# Nanobody design review: a binder for an XRE family transcriptional regulator

The target is an XRE family transcriptional regulator from Paenibacillus mucilaginosus, and the chain used here may be only one domain of it. Regulators of this family typically bind DNA through a helix-turn-helix fold.

Target sequence: MVGVKKAVIKKEVLLSEMKRKKVLSMKELASNTGISQSTLSLIMNGKRSPGSKVIGSMIAYFECSFERLFFYDTPLTKVNNK

The binder is a nanobody, a single antibody domain that usually contacts its target through three variable loops, CDR1, CDR2 and CDR3. Residues are numbered sequentially along each chain, not by an antibody scheme.

Starting design: QVQLQESGGGLVQAGGSLRLSCAASGTIFGLSPAGWYRQAPGKEREFVAAISSGGSTNYADSVKGRFTISRDNAKNTVYLQMNSLKPEDTAVYYCAVEREVDGGLYSDAYWGQGTQVTVSS

A model of the two together, with the target as the first chain:
């Protein structure tokens, strides 16, 4: 594993997977995954990075790979994006 | 809650050596992944070295064979031994540690303030 990395959710892929599973709201997603709405909101808005519990629950629920729903980003790799 | 303190930077002649330390306070480390990054003026921050939870190491090509990352979990400290230093190694070096919080709901990256390494010819 290289350095410190943070997983970031692919929002549009998540919405597509929700449509495929006929999940119509974040409230329903929270109920189905066991991840609270507040936790999902913080992750979707980029306020917090998902930990292994969130990643594992999402991958298990959608029956997909990590790479389908997430990518890795490091906070410091975007220094030139001022 | 978590603080990282780098030390060991300074001015050194080319061919010389420095050992950087990154001491953590609070309830981190143990098996947390850790690493070193560096940034020279006007350049993007770049990866230098990392050590995984299991102790596996990885290095940027530019430092392989010259730099060694290690850690002492009992002291909550990560080290970077830098040998055969070149002027191109001049940069601010940052320690980073990844830690999960709130029972695994979130992952945080913790960064030190950086320590200057200057390699003169």
């Amino acid at each position: 594993m290289v350095g410190v990395k943070k997983a970031v959710i692919k929002k549009e892929v998540l919405l597509s997977e929700m449509k495929r599973k006929k999940v119509l709201s974040m409230k329903e997603l929270a109920s189905n995954t066991g991840i609270s709405q507040s936790t999902l909101s913080l992750i979707m808005n980029g306020k917090r990075s998902p930990g292994s519990k969130v990643i594992g629950s999402m991958i298990a629920y959608f029956e997909c790979s990590f790479e389908r729903l997430f990518f890795y980003d490091t906070p410091l790799t975007k220094v030139n994006n001022k | 809650q978590v603080q990282l303190q780098e030390s060991g930077g300074g001015l050194v002649q080319a061919g010389g050596s420095l050992r950087l330390s990154c001491a953590a306070s609070g309830t981190i480390f143990g098996l947390s992944p850790a690493g070193w990054y560096r940034q020279a003026p006007g350049k993007e921050r770049e990866f230098v070295a990392a050590i995984s939870s299991g102790g596996s190491t990885n290095y940027a090509d530019s430092v392989k064979g010259r730099f060694t990352i290690s850690r002492d979990n009992a002291k909550n400290t990560v080290y970077l031994q830098m040998n055969s230093l070149k002027p191109e190694d001049t940069a601010v070096y940052y320690c980073a540690v990844e830690r999960e919080v709130d029972g695994g709901l979130y992952s945080d990256a913790y960064w030190g303030q950086g320590t200057q390494v200057t390699v003169s010819s």

The starting design leans on CDR3. Binder Glu100 hydrogen-bonds to target Ser52, through both that residue's backbone and its side chain. The backbones of binder Gly104, Leu105 and Ser107 hydrogen-bond to the target backbone between Ser49 and Lys53. Binder Leu105 also packs on target Lys53. Binder Tyr106 hydrogen-bonds to target Thr39 and packs on Thr39, Ile43 and Arg48, while binder Asp108 forms a salt bridge with Arg48. At the other edge, binder Ala50 in CDR2 and Ala109 in CDR3 touch Val2 and Val4 near the start of the target chain.

The structures and the binding outcomes below are all computed, and only experiments could confirm them. Each round changes the parent sequence, meaning the best design so far.

## Ala34Leu/Asp102Tyr

In this binder, Ala34Leu/Asp102Tyr is predicted to reduce binding sharply, so the parent sequence stays as it is. In the parent, Ala34 in CDR1 has no lasting contact with the target, and Asp102 in CDR3 only comes near target Arg48. With both changes, the model finds no reliable placement for the binder. Losing a negative charge near Arg48 may contribute, but the two changes cannot be separated.

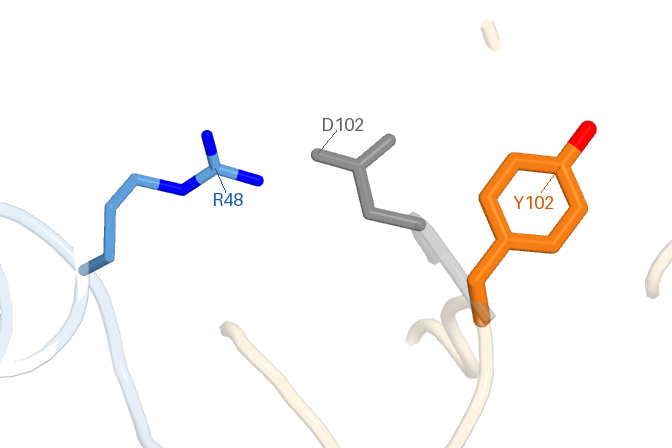
Close-up of Asp102Tyr laid onto the earlier design's pose, with the old side chain gray, the new one orange and target Arg48 blue. Here and below, any dashes link polar atoms that lie close in one sampled model; a bond that most other predictions lack is treated as absent in the text.

## Glu98Ser

The predicted effect of Glu98Ser on binding is strongly negative, and the change is dropped. Glu98 lies in CDR3, where it makes only marginal contact with target Lys5. Once serine replaces it, the modelled complex has no dependable arrangement. Glutamate's negative charge suits a neighboring lysine, and serine is both shorter and uncharged, so either difference could matter.

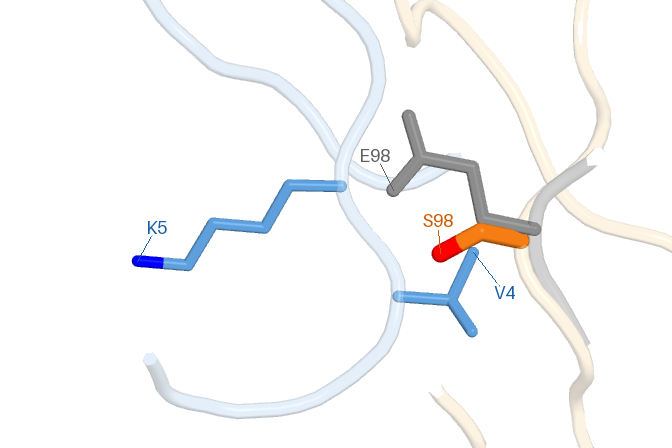
Close-up of Glu98Ser laid onto the earlier design's pose, with target Val4 and Lys5.

## Glu98Gln

The computed outcome of Glu98Gln is a large loss of binding to the target, and the parent sequence is kept. The site is the same one beside target Lys5, but glutamine nearly matches glutamate in size and stays polar. What it lacks is the charge. Again no trustworthy pose emerges, which suggests that the negative charge near Lys5 matters more than the light contact implies.

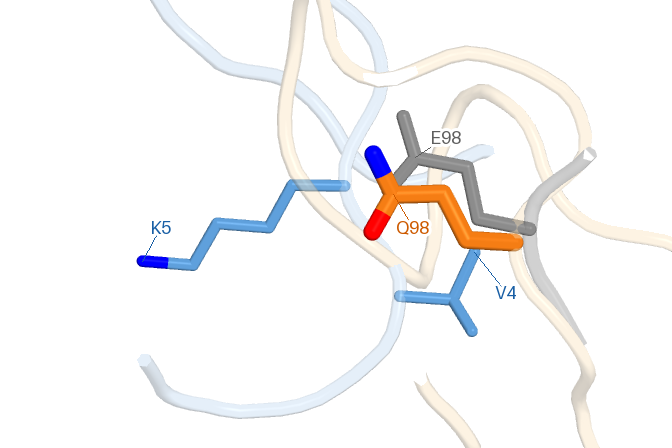
Close-up of Glu98Gln laid onto the earlier design's pose, with target Val4 and Lys5.

## Tyr106Asn

Under Tyr106Asn, the predicted affinity of this binder moves sharply downward, and the change is not carried forward. In the parent sequence, Tyr106 hydrogen-bonds to target Thr39 and packs on Thr39, Ile43 and Arg48. Asparagine is polar but small and has no aromatic ring, so it probably cannot replace that packing. The model does not settle on a way for this variant to bind.

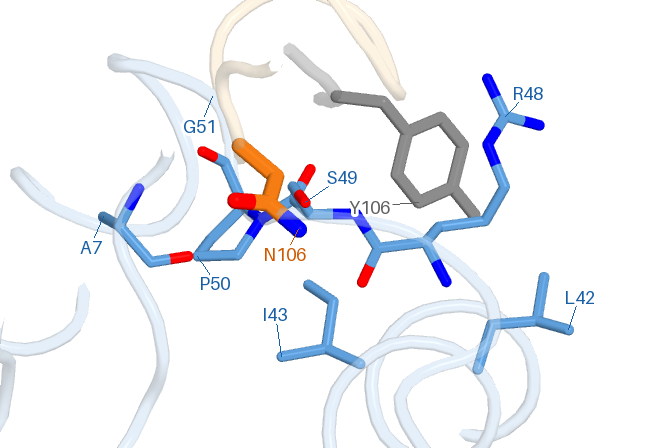
Close-up of Tyr106Asn laid onto the earlier design's pose, with target residues including Ile43 and Arg48.

## Ala50Pro/Leu105Phe

In this binder, Ala50Pro/Leu105Phe is predicted to reduce binding by a wide margin, and the parent sequence is unchanged. Ala50 packs on target Val2 from CDR2. Leu105, in CDR3, packs on target Lys53 while its backbone pairs with that of Gly51. The double variant has no well-defined pose. Phenylalanine is bulkier than leucine and may fit poorly, but the proline could equally be responsible.

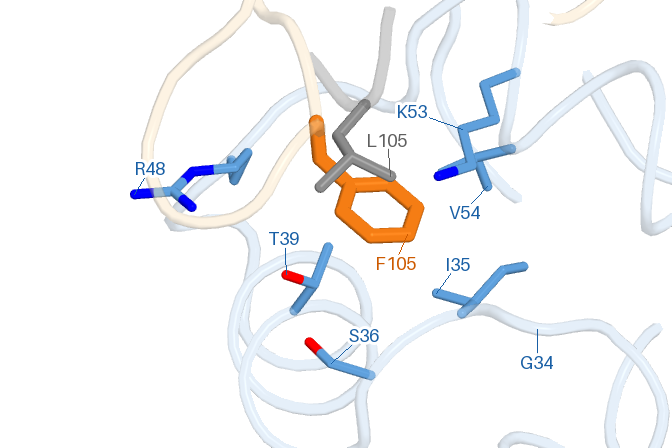
Close-up of Leu105Phe, with target residues including Thr39, Arg48 and Lys53.

## Gly103Pro/Leu105Tyr

The predicted effect of Gly103Pro/Leu105Tyr on binding is strongly negative, so neither change is kept. Gly103 only grazes target Lys53, whereas Leu105 packs on it and holds a backbone hydrogen bond with Gly51. The model loses its confidence in the complex when both are replaced. Proline is much more rigid than glycine and may disturb the loop, though this round cannot separate that from the effect of tyrosine.

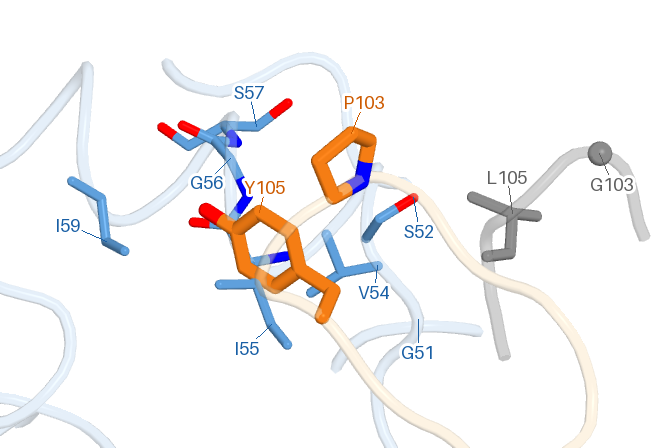
Close-up of Leu105Tyr/Gly103Pro laid onto the earlier design's pose, with target residues including Gly51, Ser52 and Val54.

## Leu105Glu

The computed outcome of Leu105Glu is a large loss of binding to the target, and the parent sequence stands. This round tests position 105 alone. Leucine offers a nonpolar side chain to target Lys53, and glutamate puts a charged one in its place. Although glutamate and lysine have opposite charges, no convincing pose results. The likely reading is that this spot needs leucine's nonpolar character more than an extra charge.

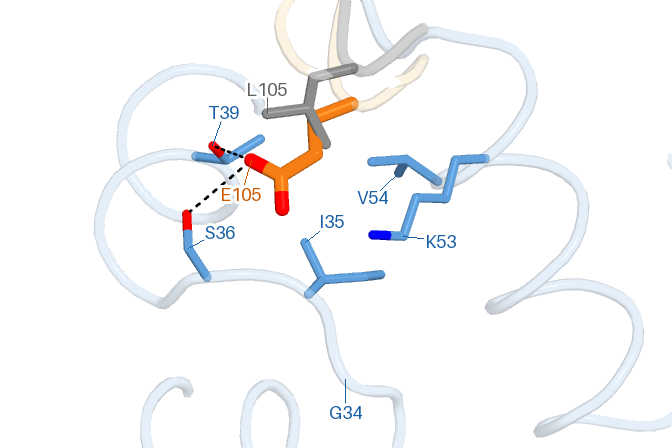
Close-up of Leu105Glu, with target residues including Thr39, Lys53 and Val54.

## Glu98Tyr/Leu105Met

Under Glu98Tyr/Leu105Met, the predicted affinity of this binder moves sharply downward, and both changes are dropped. Methionine is nonpolar like leucine, so it is a mild swap where the parent packs on target Lys53. Tyrosine, by contrast, removes the negative charge near target Lys5. That removal may explain much of the result, given the earlier rounds at position 98, but the methionine is not cleared. The pair has no stable modelled placement.

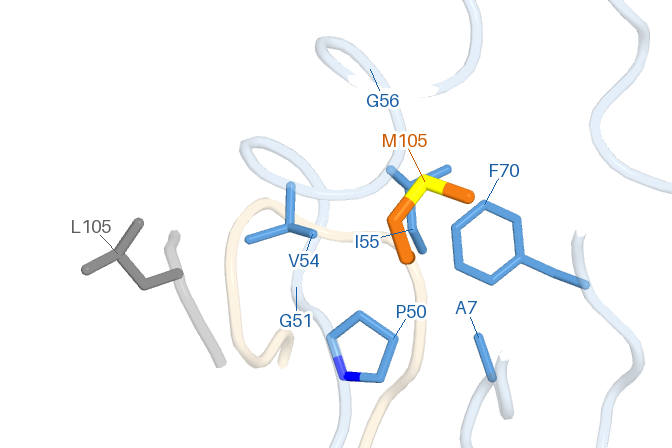
Close-up of Leu105Met laid onto the earlier design's pose, with target residues including Gly51, Val54 and Ile55.

## Gly104Glu

In this binder, Gly104Glu is predicted to reduce binding greatly, leaving the parent sequence in place. Gly104 sits in CDR3, where its backbone hydrogen-bonds with the backbones of target Ser52 and Lys53. Glycine has no side chain to get in the way. Glutamate adds a sizeable one, which may crowd this close backbone pairing, and the variant is left without a credible pose.

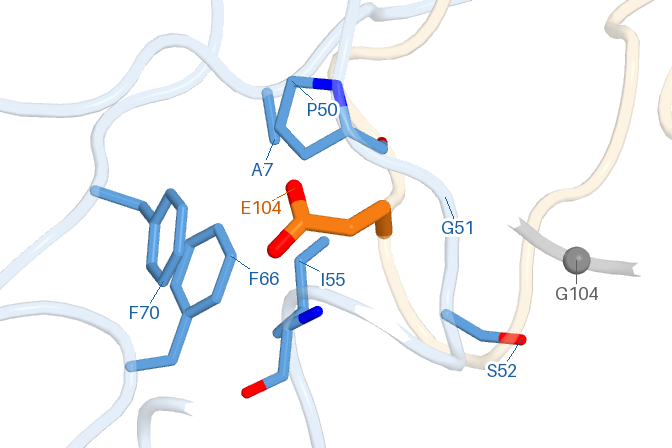
Close-up of Gly104Glu laid onto the earlier design's pose, with target residues including Gly51, Ser52 and Ile55.

## Asp108Phe

The predicted effect of Asp108Phe on binding is strongly negative, and the change goes no further. Asp108, in CDR3, forms a salt bridge with target Arg48. Phenylalanine is large and aromatic but uncharged, so it cannot make that ionic contact. Its loss is a plausible reason why the modelled binder no longer has a firm position on the target.

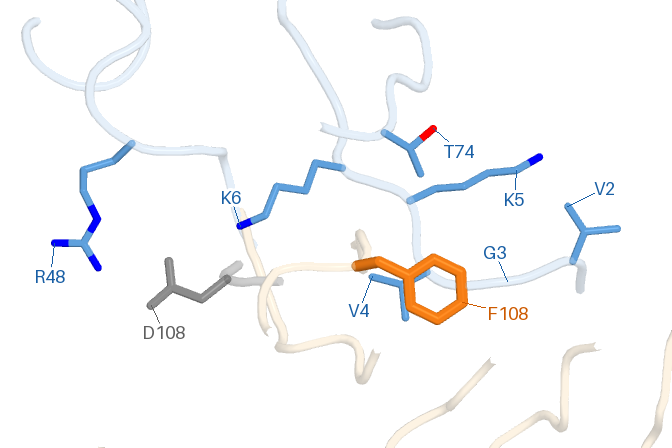
Close-up of Asp108Phe laid onto the earlier design's pose, with target residues including Val4, Lys6 and Arg48.

## Ile28Leu/Pro33Asp

The computed outcome of Ile28Leu/Pro33Asp is a gain in binding to the target, and both changes enter the parent sequence. Both positions are in CDR1, and neither touches the target beforehand. Leu28 still does not, while Asp33 comes close to target Gly3 and Val4. Elsewhere, binder Ser52 now packs on target Val2 and binder Trp111 on target Pro75. These added contacts fit the gain, but they do not show which change is responsible.

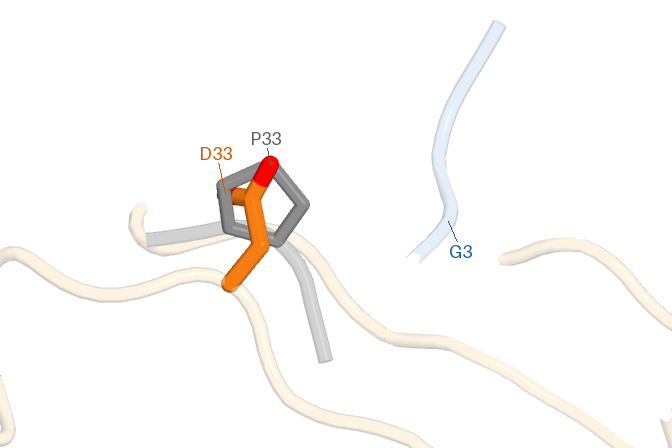
Close-up of Pro33Asp, with target Gly3.

## Asp33Ser/Ala109Phe

Under Asp33Ser/Ala109Phe, the predicted affinity of this binder moves upward, and the pair joins the parent sequence. Ser33 stays near target Gly3 and Val4, much as Asp33 did. The clearer difference is in CDR3: Ala109 only brushes target Val4 and Lys6, whereas Phe109 packs on Val4, Lys5, Lys6 and Pro75. Binder Tyr37 also gains packing on target Thr74. The larger aromatic side chain may help by covering more of this surface, although serine's share is unknown.

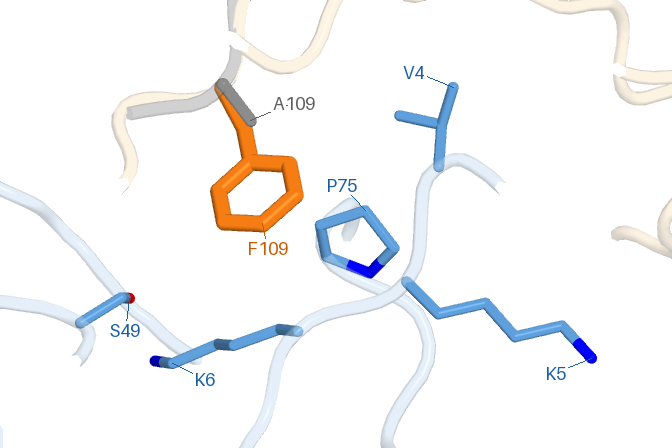
Close-up of Ala109Phe, with target residues including Val4, Lys5, Lys6 and Pro75.

## Ala34Met

In this binder, Ala34Met is predicted to boost binding, and the change is carried forward. Position 34 is in CDR1, and methionine makes the same marginal contact with target Val4 that alanine did. Binder Trp111 gains packing on target Thr74, but binder Glu98 loses packing on target Val4. As the only change in the round, methionine earns the credit, yet this mixed exchange of contacts does not really explain it.

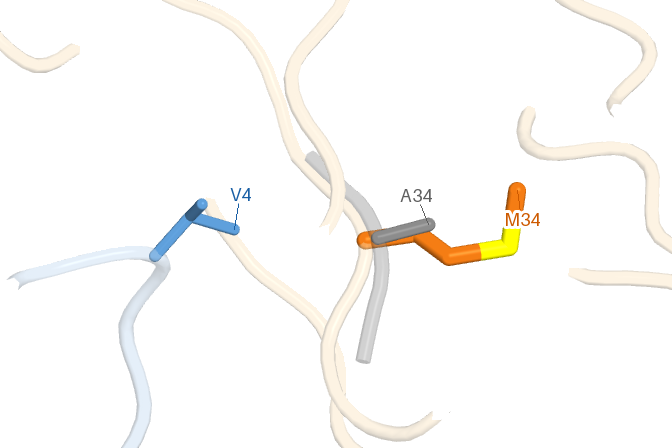
Close-up of Ala34Met, with target Val4.

## Tyr106Arg

The predicted effect of Tyr106Arg on binding is strongly negative, so the parent sequence keeps its tyrosine. That residue still hydrogen-bonds to target Thr39 and packs on Thr39, Ile43 and Arg48. Arginine is long enough to reach across a surface, but it lacks the aromatic ring and brings a positive charge towards Arg48. Like asparagine before it, it leaves the model without a clear binding mode.

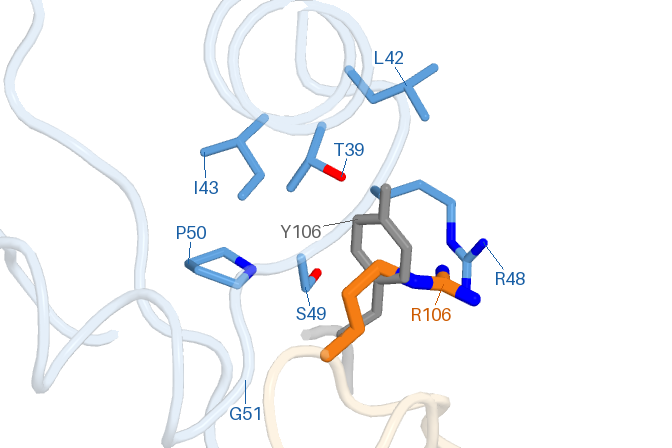
Close-up of Tyr106Arg laid onto the earlier design's pose, with target residues including Thr39, Ile43 and Arg48.

## Ser56Gly/Phe109Ser

The computed outcome of Ser56Gly/Phe109Ser is a large loss of binding to the target, and neither change is kept. Ser56 in CDR2 makes only slight contact with target Val2. Phe109 does far more, packing on target Val4, Lys5, Lys6 and Pro75. Serine is too small to cover the same area, which may be why no reliable pose survives, but the glycine could also contribute.

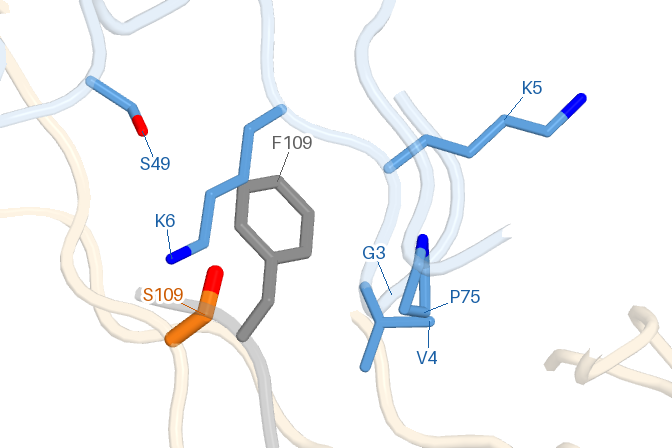
Close-up of Phe109Ser, with target residues including Val4, Lys5, Lys6 and Pro75.

## Leu105Gly/Phe109Ala

Under Leu105Gly/Phe109Ala, the predicted affinity of this binder moves sharply downward, and the parent sequence is retained. The round trims two CDR3 side chains at once: leucine, which packs on target Lys53, and phenylalanine, which packs around target Val4 and Pro75. Losing nonpolar bulk at both sites is a reasonable explanation for the missing pose, but their separate contributions cannot be told apart.

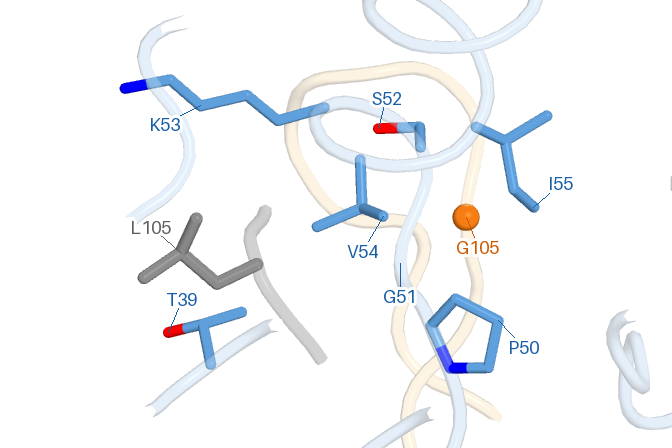
Close-up of Leu105Gly laid onto the earlier design's pose, with target residues including Gly51, Ser52 and Lys53.

## Ser56Ile

In this binder, Ser56Ile is not predicted to alter binding appreciably, and the parent sequence keeps serine. Here the CDR2 contact does grow: Ser56 barely meets target Val2, while Ile56 packs on it, one nonpolar side chain against another. The extra contact brings no clear computed benefit, and the modelled contacts do not say why.

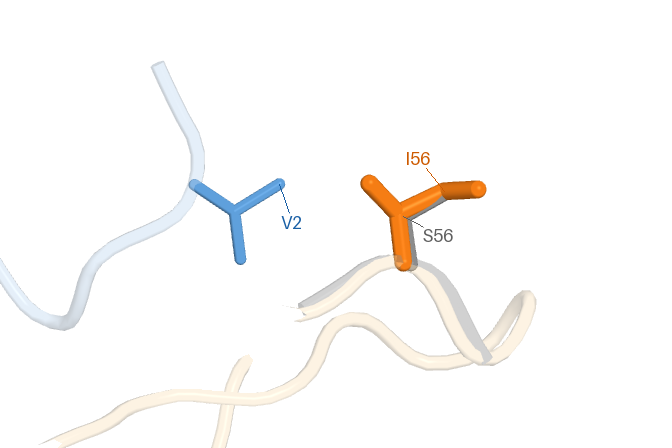
Close-up of Ser56Ile, with target Val2.

## Ala96Glu/Glu100Arg

The predicted effect of Ala96Glu/Glu100Arg on binding is strongly negative, and both changes are set aside. Ala96 packs on target Val4. Glu100 packs on target Ser52 and hydrogen-bonds to both its backbone and its side chain. Arginine reverses the charge at position 100 and may not recover those bonds, while glutamate places a charge beside Val4. The combination has no confident arrangement, and the blame cannot be divided.

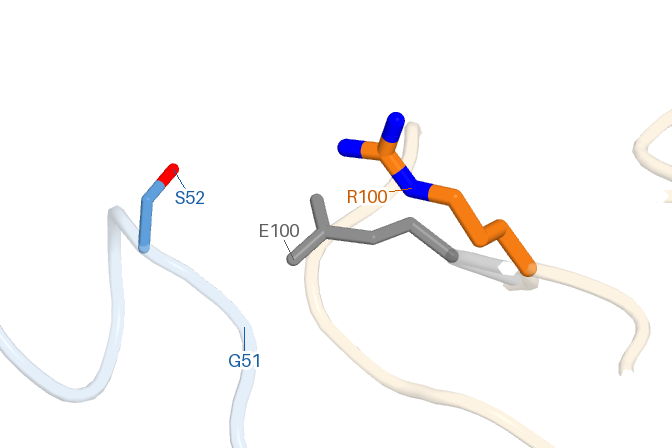
Close-up of Glu100Arg, with target Gly51 and Ser52.

## Arg99Thr/Phe109Thr

The computed outcome of Arg99Thr/Phe109Thr is a large loss of binding to the target, and the parent sequence is unchanged. This time the binder still has a modelled interface, so the losses are visible. Position 99 has no lasting target contact before or after. Thr109 keeps packing on target Pro75 but gives up Val4, Lys5 and Lys6. Binder Phe47 also lets go of Lys5, and binder Trp111 of Thr74. The smaller side chain at 109 probably contributes, though Arg99Thr is not excluded.

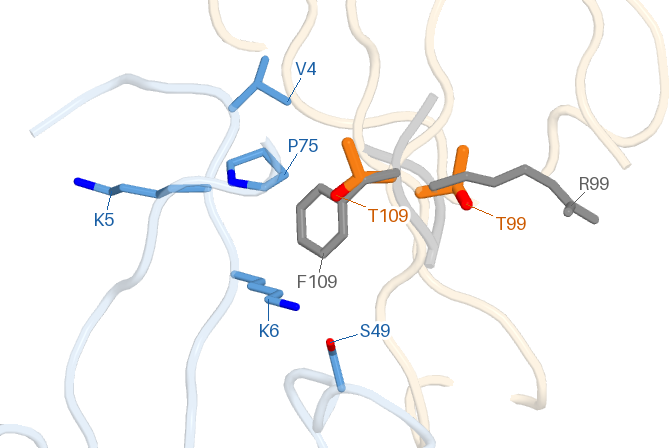
Close-up of Phe109Thr/Arg99Thr, with target residues including Val4, Lys5, Lys6 and Pro75.

## The final design

The best design overall is the parent sequence as it stands after Ala34Met. Relative to the start it carries Ile28Leu, Pro33Ser, Ala34Met and Ala109Phe, and it is predicted to bind far better, with a confident modelled interface.

Final design: QVQLQESGGGLVQAGGSLRLSCAASGTLFGLSSMGWYRQAPGKEREFVAAISSGGSTNYADSVKGRFTISRDNAKNTVYLQMNSLKPEDTAVYYCAVEREVDGGLYSDFYWGQGTQVTVSS

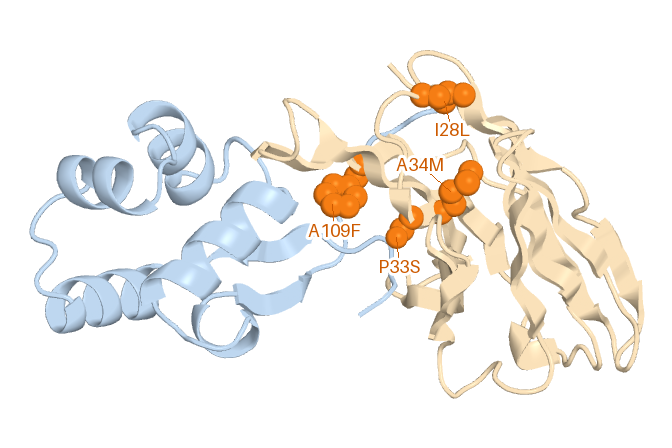
The whole final complex, with the target pale blue, the binder pale orange and the side chains that differ from the start shown as orange spheres.

## What this target wants from a binder

The predictions favor a binder that grips two neighboring areas. The first is the target stretch from Arg48 to Lys53, together with Thr39 and Ile43. Here position 106 calls for an aromatic side chain that can also hydrogen-bond; tyrosine does both, and neither asparagine nor arginine replaces it. Position 108 favors a negative charge to pair with target Arg48. Position 104 favors glycine, whose backbone pairs with Ser52 and Lys53. Position 105 favors leucine: glutamate fails there alone, while phenylalanine, tyrosine, methionine and glycine fail only alongside other changes, so their verdict is less certain. Glu100 is worth keeping for its bonds to Ser52, although its replacement was tried only together with Ala96Glu.

The second area runs from Val2 to Lys6 and on to Thr74, Pro75 and Thr77. It favors broad, largely nonpolar cover. Phe109 is the center of this, supported by Tyr37, Phe47 and Trp111 from the framework and by Ala50, Ser52 and Ala96. Asn58 adds a hydrogen bond to the backbone of Val2, and Tyr37 adds one to that of Val4. Every smaller residue tried in place of Phe109 coincides with a large predicted loss, but always with a second change present. Near Lys5, position 98 favors a negative charge, since even the close mimic glutamine fails.

The predictions advise against removing negative charges that face Lys5 or Arg48, adding a side chain at Gly104, or trading Tyr106 for a non-aromatic residue. They also caution against judging a change by contact alone: Ser56Ile adds packing without a clear gain, while Ala34Met helps with little new contact of its own.